The starting design was a 72-residue minibinder that wrapped a long loop, a strand and two helices around its target, the N-acetyltransferase domain of mycothiol acetyltransferase from Streptomyces scabiei. All structures and outcomes here were predicted computationally, and none was checked by experiment.

Target sequence: VTVRAFVPGEDDAAWLAANAEAFAHHPEQGSLTQRDLDDRKGEPWFDPAGFFLAFRGEELVGFHWTKAHAAEQLGEVYVVGVRPGAQGGGLGKALTTIGLRHLAAQGLPTAMLYVDADNKAAVTVYERLGFVTYETDLMYRSET

Starting design: QDDAGYPAYNPPDNPDYRKRAGGFSILKMRFTVEAFKKMARRLVKEAEENPENEYLQLAKEELDKRDFLASQ

A model of the two together, with the target as the first chain:
């Protein structure tokens, strides 16, 4: 397994496919399109040097896309995923570590992430890595 | 130990993703440089104890590329 930075244009299709597979059961993230990716590539914070791809041979098997919020001195684990066929061996932990190291190397004192509250497995993984919950957001609330 | 690297994602800015009835909760979790140093030390030790684990070796190699632990 090797890790390298995302190359805009060249890696778009491979990443979109890997993201759709890794998030196949997630209605929002798993449905990202080329247009959605293009929109992110146009953002001021977009930096391919912080967008890591893991390959087994020529197959993209996992990824970690970081985001630096320079004004807030805050890093973000923006998107991290592992294709189902590559899960269970610790690739997600390795990719998360690689991205967190990248954010720390930029001098950012804190990193954050979002995770669905009901995804207990993911919450447990991040807690074991040393993340702590500091806020809970309600994204949509029915009128009560 | 099954560490699948469960997905993190940024909530979409597109309002259509947020119009689902019933709402849902998203956690914001944070991690500090000090917590990272502690985790990195544990990971390096784990990689040394498991030389056959290619993913631990990959993570260790990335940590070794700079003297990050000493510079912070």
């Amino acid at each position: 397994v090797t890790v390298r930075a995302f190359v805009p244009g060249e890696d778009d299709a491979a990443w979109l496919a890997a993201n759709a597979e890794a998030f196949a059961h997630h209605p929002e993230q798993g449905s990202l399109t080329q247009r959605d990716l293009d929109d992110r590539k146009g953002e001021p914070w977009f930096d391919p040097a912080g967008f890591f791809l893991a390959f087994r041979g020529e197959e993209l098997v996992g990824f970690h896309w970081t985001k630096a919020h320079a004004a807030e001195q805050l890093g973000e684990v923006y998107v991290v995923g592992v294709r189902p066929g590559a899960q269970g061996g610790g690739l997600g932990k390795a990719l998360t570590t690689i991205g967190l190291r990248h954010l720390a190397a930029q001098g950012l004192p804190t990193a954050m992430l979002y995770v669905d509250a009901d995804n207990k497995a993911a919450v447990t993984v991040y807690e074991r890595l040393g993340f702590v919950t500091y806020e809970t957001d309600l994204m949509y609330r029915s009128e009560t | 130990q099954d560490d699948a690297g469960y997905p993190a994602y940024n909530p979409p800015d597109n309002p259509d993703y947020r119009k689902r009835a019933g709402g849902f909760s998203i956690l914001k979790m944070r991690f500090t440089v000090e917590a990272f140093k502690k985790m990195a030390r544990r990971l390096v030790k784990e990689a040394e104890e498991n030389p056959e684990n290619e993913y631990l070796q990959l993570a260790k190699e990335e940590l070794d590329k700079r003297d990050f632990l000493a510079s912070q």

The binder's opening loop ran from the target's glycine-rich loop around Gly88 past Phe23 and Tyr78. Binder residues 24 to 31 formed a strand, hydrogen-bonded between the target strands carrying Leu113 and Tyr134. The binder's helices lay against the target helix bearing Thr97 and Arg101, and its tail reached target Ala104. Each candidate was compared with the parent sequence, the best design up to that point.

## Candidate 1: Y9F

Y9F made no appreciable difference to predicted complex formation. In the binder's opening loop, Tyr9 had hydrogen-bonded to target His26 and Asp116. Phenylalanine, lacking the hydroxyl, lost those bonds but stayed against target His26 and Gln29 and gained a backbone bond to Tyr114. The hydroxyl therefore seemed dispensable. The change was not kept.

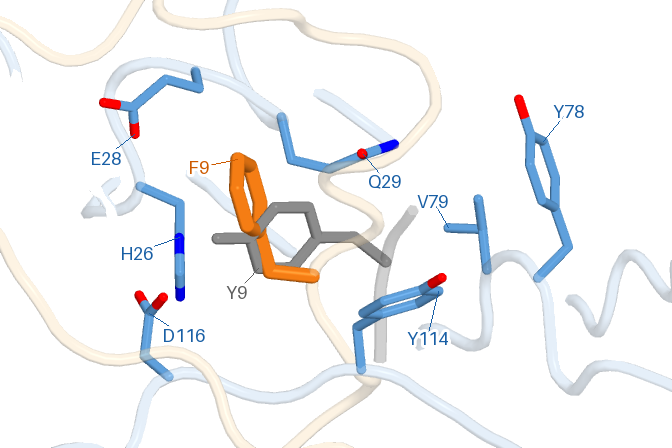
Y9F, with the old side chain in gray, the new one in orange, and target residues including His26, Gln29 and Asp116 in blue. Each close-up shows one of several predicted models, with close polar atoms joined by dashes; some don't hold up in repeat predictions, and the text doesn't count them.

## Candidate 2: L27I

With L27I, the binder was predicted to grip the target about as well as before. This strand position kept its backbone bond to target Val115, while its side chain traded contact with target Thr136 for Val115. Either aliphatic shape apparently fitted, and the parent sequence stood.

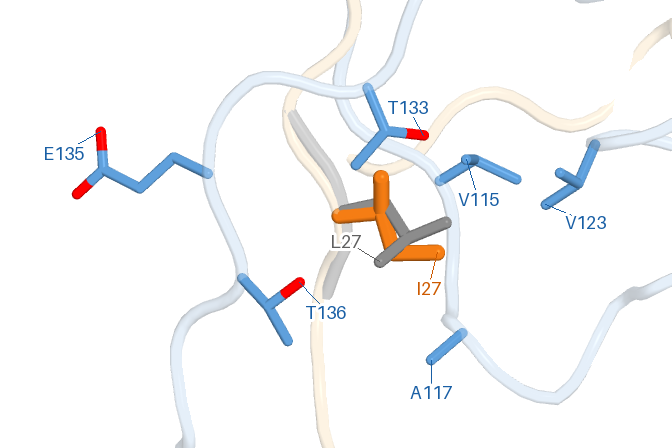
L27I among target Val115, Ala117, Val123 and Thr133.

## Candidate 3: E54M

Under E54M, predicted affinity hardly moved. Glu54, in the binder's second helix, had formed a salt bridge with target Arg56, whereas methionine rested against target Val1. The new nonpolar contact may have offset the lost charge pair, or neither mattered much. Glu54 stayed.

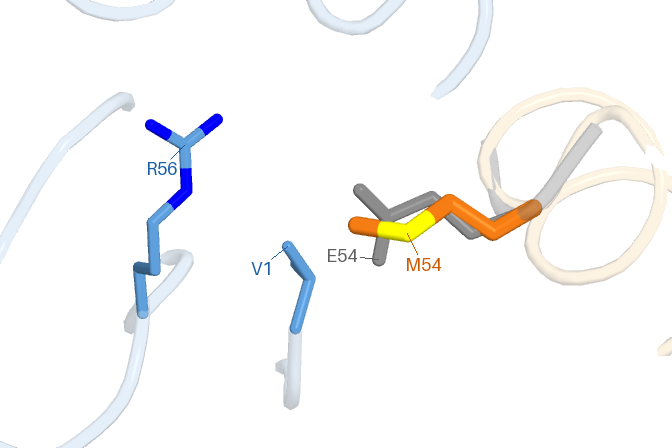
E54M beside target Val1 and Arg56.

## Candidate 4: P7E

P7E brought a predicted gain in complex formation. Pro7, in the binder's opening loop, had leaned on target Phe23. Glutamate preserved that contact and added a hydrogen bond to target Asn119 and another, through its backbone, to Tyr126. Nearby, binder Asp3 gained bonds to the backbone of target Gly88 and Gly89. A polar side chain and release from proline's rigid ring plausibly let the loop settle more closely. This candidate became the parent sequence.

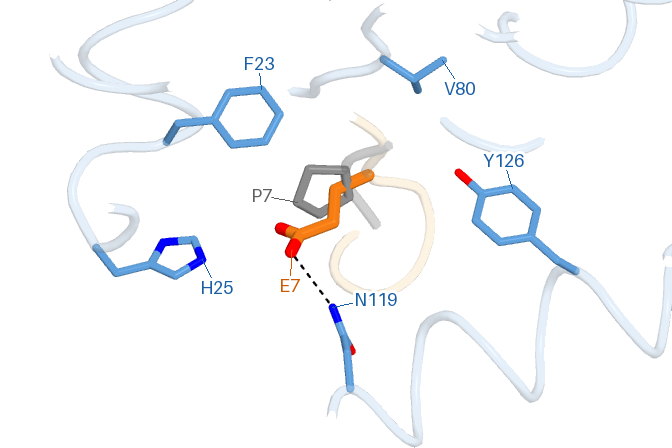
P7E with target Phe23, His25, Asn119 and Tyr126.

## Candidate 5: Y17F

With Y17F, the modelled grip was about the same. Binder Tyr17 had touched target Glu28 and Met139 from the long loop. Phenylalanine kept Met139 and exchanged Glu28 for target Arg141, suggesting that a ring served here with or without its hydroxyl. The change was set aside.

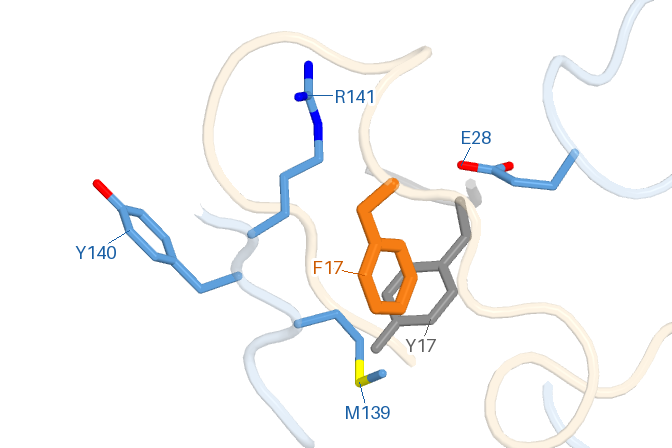
Y17F near target Glu28, Met139 and Arg141.

## Candidate 6: D2L

Under D2L, computed affinity stayed level. Near the binder's amino terminus, Asp2 had only grazed target Ala121 and Val125, and leucine found no lasting partner. There was probably little to lose at so loose a position, and the parent sequence was retained.

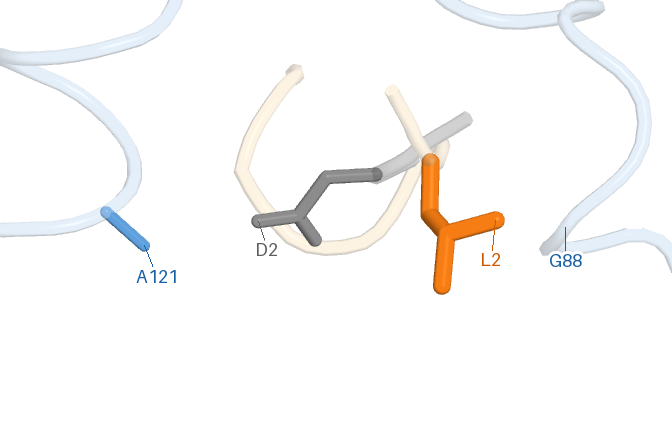
D2L with target Gly88 and Ala121.

## Candidate 7: I26V and R30A

Together, I26V and R30A had no clear consequence for predicted complex formation. Both binder strand positions kept their backbone bonds. Valine still met target Tyr114 and Met139 but no longer Asp116, while alanine met target Tyr134 but no longer Thr110. Intact strand pairing may explain why shorter side chains were tolerated. Neither change was adopted.

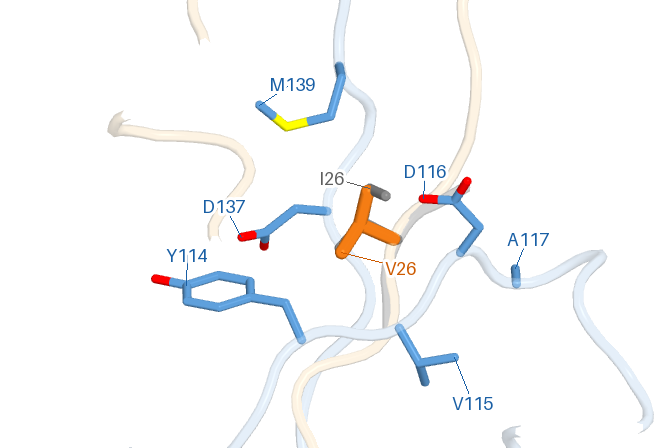
I26V among target Tyr114, Asp116, Asp137 and Met139.

## Candidate 8: R30A

With R30A alone, the binder was again expected to hold the target about equally well. Contact with target Thr110 disappeared, but the backbone bond to Val132 and contact with Tyr134 survived. Arginine's length and charge seemed to add little at this strand position. The parent sequence kept Arg30.

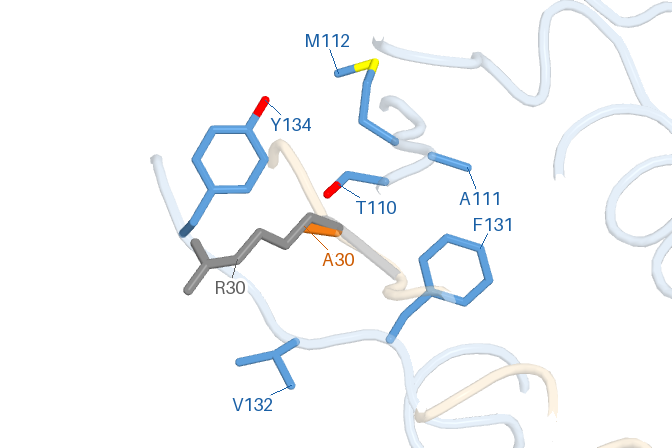
R30A beside target Thr110, Val132 and Tyr134.

## Candidate 9: R66K

Under R66K, predicted affinity did not shift appreciably. Arg66, in the binder's tail, had lain against the similarly charged target Arg101, while lysine made no persistent contact. Any relief from repulsion may have been cancelled by lost packing. The change was dropped.

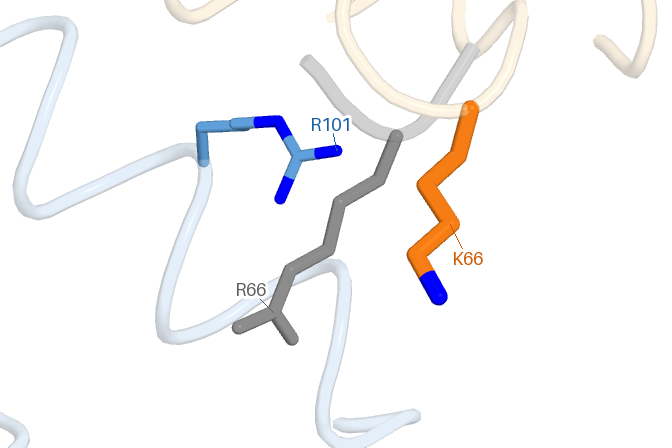
R66K and target Arg101.

## Candidate 10: Y6F and M29L

Y6F with M29L left predicted complex formation much as it was. In the binder's loop, Phe6 kept tyrosine's neighbors, including target Lys93, Tyr126 and Leu129. On the binder's strand, Leu29 remained against target Leu113, Val115 and Phe131, swapping Tyr126 for Val132. These conservative changes seemed to preserve the nonpolar fit, and neither was carried forward.

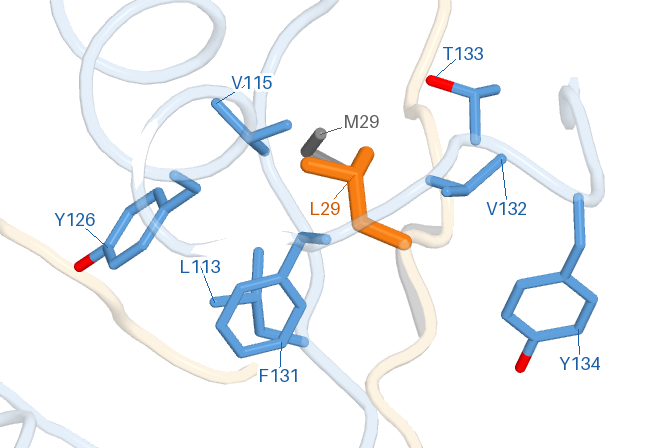
M29L among target Leu113, Val115, Tyr126 and Phe131.

## Candidate 11: M29A and E62Y

With M29A and E62Y, the binder was predicted to grip the target better. On the binder's strand, Ala29 kept the backbone bond to target Leu113 but, of methionine's packing partners, retained only Phe131. In the binder's second helix, Tyr62 kept glutamate's contact with target Ile98 and also reached Val3.

An aromatic ring plausibly suited that nonpolar patch better than a carboxylate, and alanine may have eased crowding at the strand. Neither change was tried alone, so the credit could not be assigned. Both entered the parent sequence.

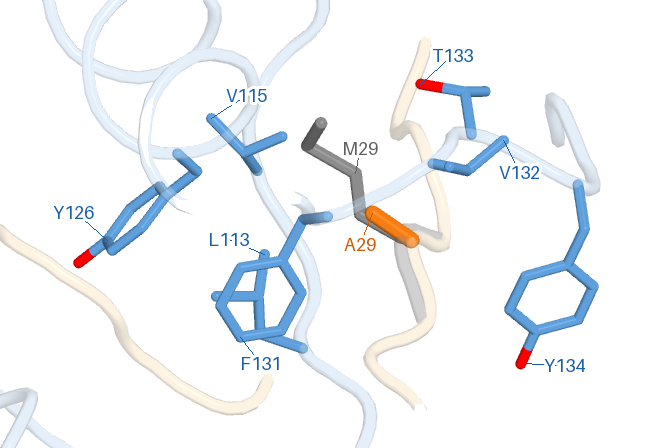
M29A with target Leu113, Val115, Tyr126 and Phe131.

## Candidate 12: I26E

Under I26E, predicted affinity moved downward. Ile26, on the binder's strand, had nestled against target Tyr114, Asp116 and Met139. Glutamate kept the backbone pairing but lost Tyr114 and put a negative charge near Asp116. Binder Asp13 also lost its salt bridge to target Lys67. Since valine had been tolerated, repulsion and poorer nonpolar packing were the likely causes. Ile26 was retained.

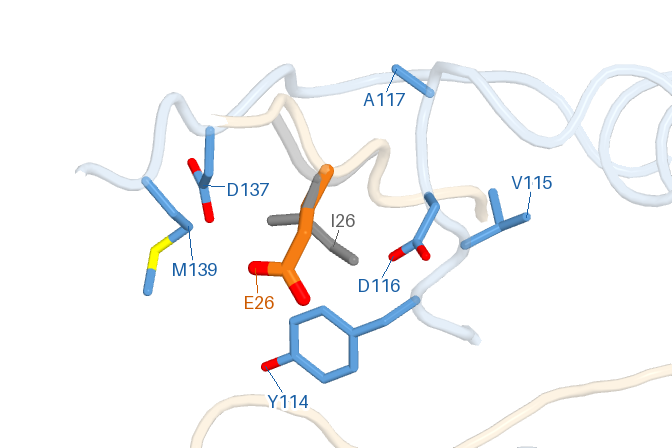
I26E near target Tyr114, Asp116 and Met139.

## Candidate 13: F31L

The computed consequence of F31L was a gain in complex formation. At the end of the binder's strand, leucine kept the backbone bond to target Ala111 and the contacts with Leu100, Gly130 and Phe131, but gave up packing against Ala111 and Leu129. Farther away, binder Asn14 and Lys19 gained hydrogen bonds to target Arg40 and Ser31, respectively. A smaller hydrophobic residue may have fitted more easily, though the local contacts did not explain the gain. The change joined the parent sequence.

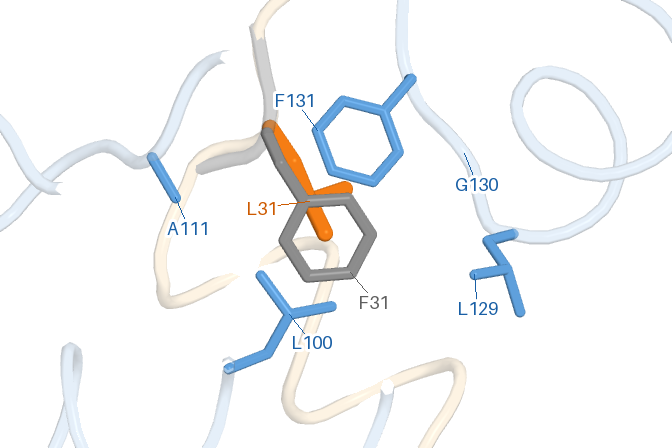
F31L among target Leu100, Ala111, Leu129 and Phe131.

## Candidate 14: F68Q

With F68Q, the modelled grip weakened. Phe68, in the binder's tail, had covered Arg101, Ala104 and Ala105 on the target helix, whereas glutamine found no stable hold. Binder Val33 and Phe36 also lost contact with target Ala104 and Thr97, respectively, although other contacts formed. The ring probably anchored the tail on a nonpolar surface ill suited to an amide. The change was discarded.

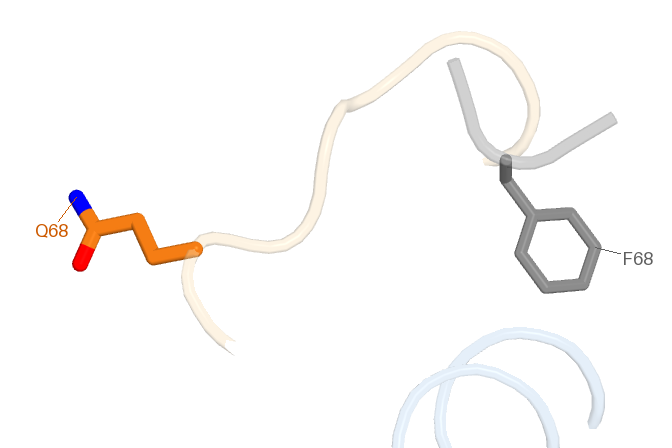
F68Q, with the old binder laid onto the new pose and no target residue near enough to draw.

## Candidate 15: D16R and K19P

Under D16R and K19P, both in the binder's long loop, expected affinity held steady. Asp16 had merely brushed target Glu28, while arginine hydrogen-bonded to target Ser31 and formed a salt bridge with Asp36. Proline gave up lysine's contacts with target Pro27 and Ser31 and met Tyr140 instead. Gains and losses may have balanced, and neither change was kept.

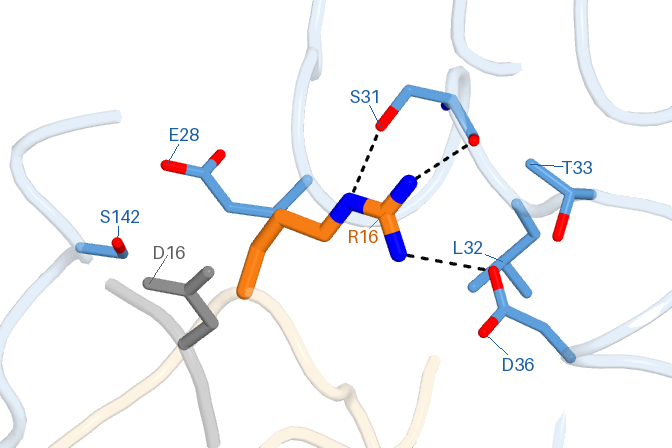
D16R with target Glu28, Ser31 and Asp36.

## Candidate 16: R20M

R20M made no real difference to predicted complex formation. In the binder's loop, Arg20 had formed salt bridges with target Glu28 and Asp116 and a hydrogen bond to His26. Methionine only skimmed target Tyr140 and Arg141. The contacts did not explain why losing this polar network cost so little. The parent sequence stood.

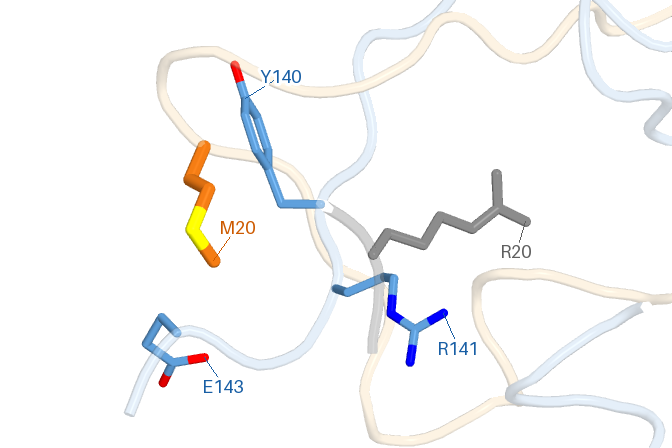
R20M near target Tyr140, Arg141 and Glu143, with the old binder laid onto the new pose.

## Candidate 17: L58R and R66D

With L58R and R66D, the predicted grip was essentially unchanged. In the binder's second helix, Arg58 replaced leucine's packing against target Val3 and Ile98 with a hydrogen bond to the backbone of Val1. In the binder's tail, Asp66 turned a like-charge encounter with target Arg101 into a salt bridge. One change may have masked the other, but they were not separated. Neither was adopted.

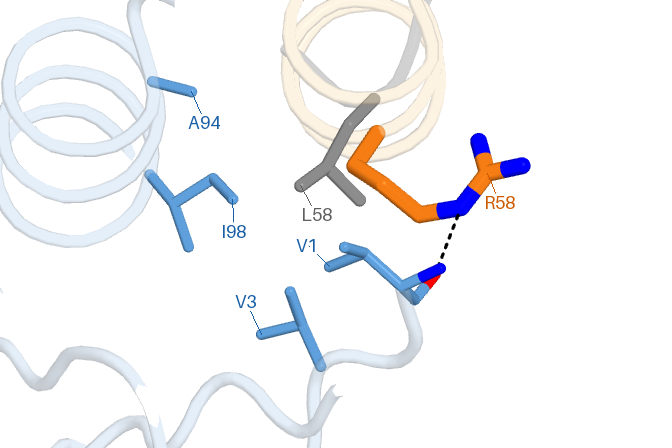
L58R beside target Val1, Val3 and Ile98.

## Candidate 18: D2F and K65Q

Under D2F and K65Q, computed affinity stayed about where it was. Binder Phe2, like aspartate before it, scarcely reached target Val125. In the binder's tail, Gln65 kept lysine's hydrogen bond to target Arg101, made through the binder's backbone. Neither side chain seemed to contribute much, and the parent sequence was retained.

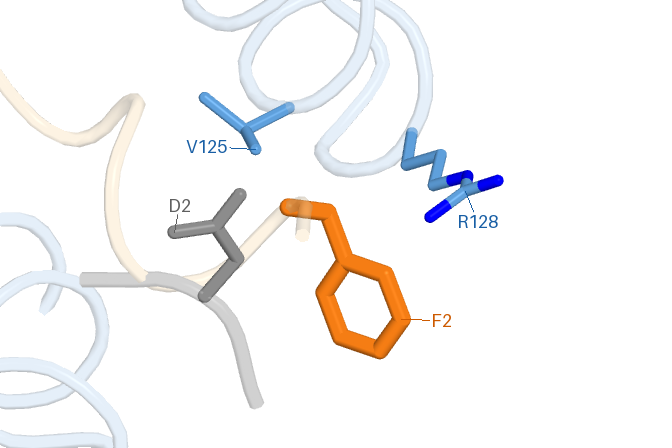
D2F with target Val125 and Arg128.

## The resulting design

The best design was candidate 13, carrying P7E, M29A, F31L and E62Y. It was predicted to bind far better than the starting design, and its interface was modelled with confidence.

Final sequence: QDDAGYEAYNPPDNPDYRKRAGGFSILKARLTVEAFKKMARRLVKEAEENPENEYLQLAKEYLDKRDFLASQ

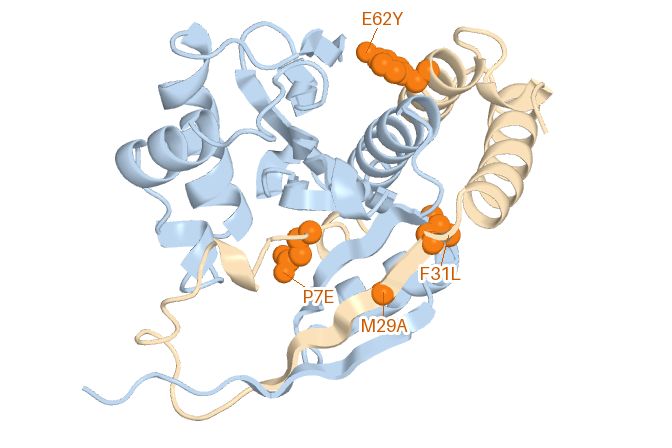
The whole final complex, with the target in pale blue, the binder in pale orange and the side chains that differ from the start as orange spheres.

## What the predictions favored

The predictions favored a binder built around a strand, residues 24 to 31, whose backbone paired with the target on both sides. Modest nonpolar side chains suited it: isoleucine or valine at 26, leucine or isoleucine at 27, and leucine over phenylalanine at 31. Alanine sufficed at 29, although its gain was seen only together with Tyr62, which lay against target Val3 and Ile98.

In the binder's opening loop, glutamate was preferred to proline at 7, within hydrogen-bonding reach of target His25 and Asn119. Binder Asp3 engaged the backbone of the target's glycine-rich loop, and binder Phe36, Leu43 and Leu63 covered the target helix around Thr97, but these positions were never varied. In the tail, the predictions favored keeping a hydrophobic ring at 68, over target Ala104 and Ala105.

The changes to avoid were a negative charge at binder position 26, next to target Asp116, and a polar replacement such as glutamine at 68. Hydrophobic residues at position 2 brought no predicted benefit, and a salt bridge gained or lost was by itself a poor guide to predicted affinity.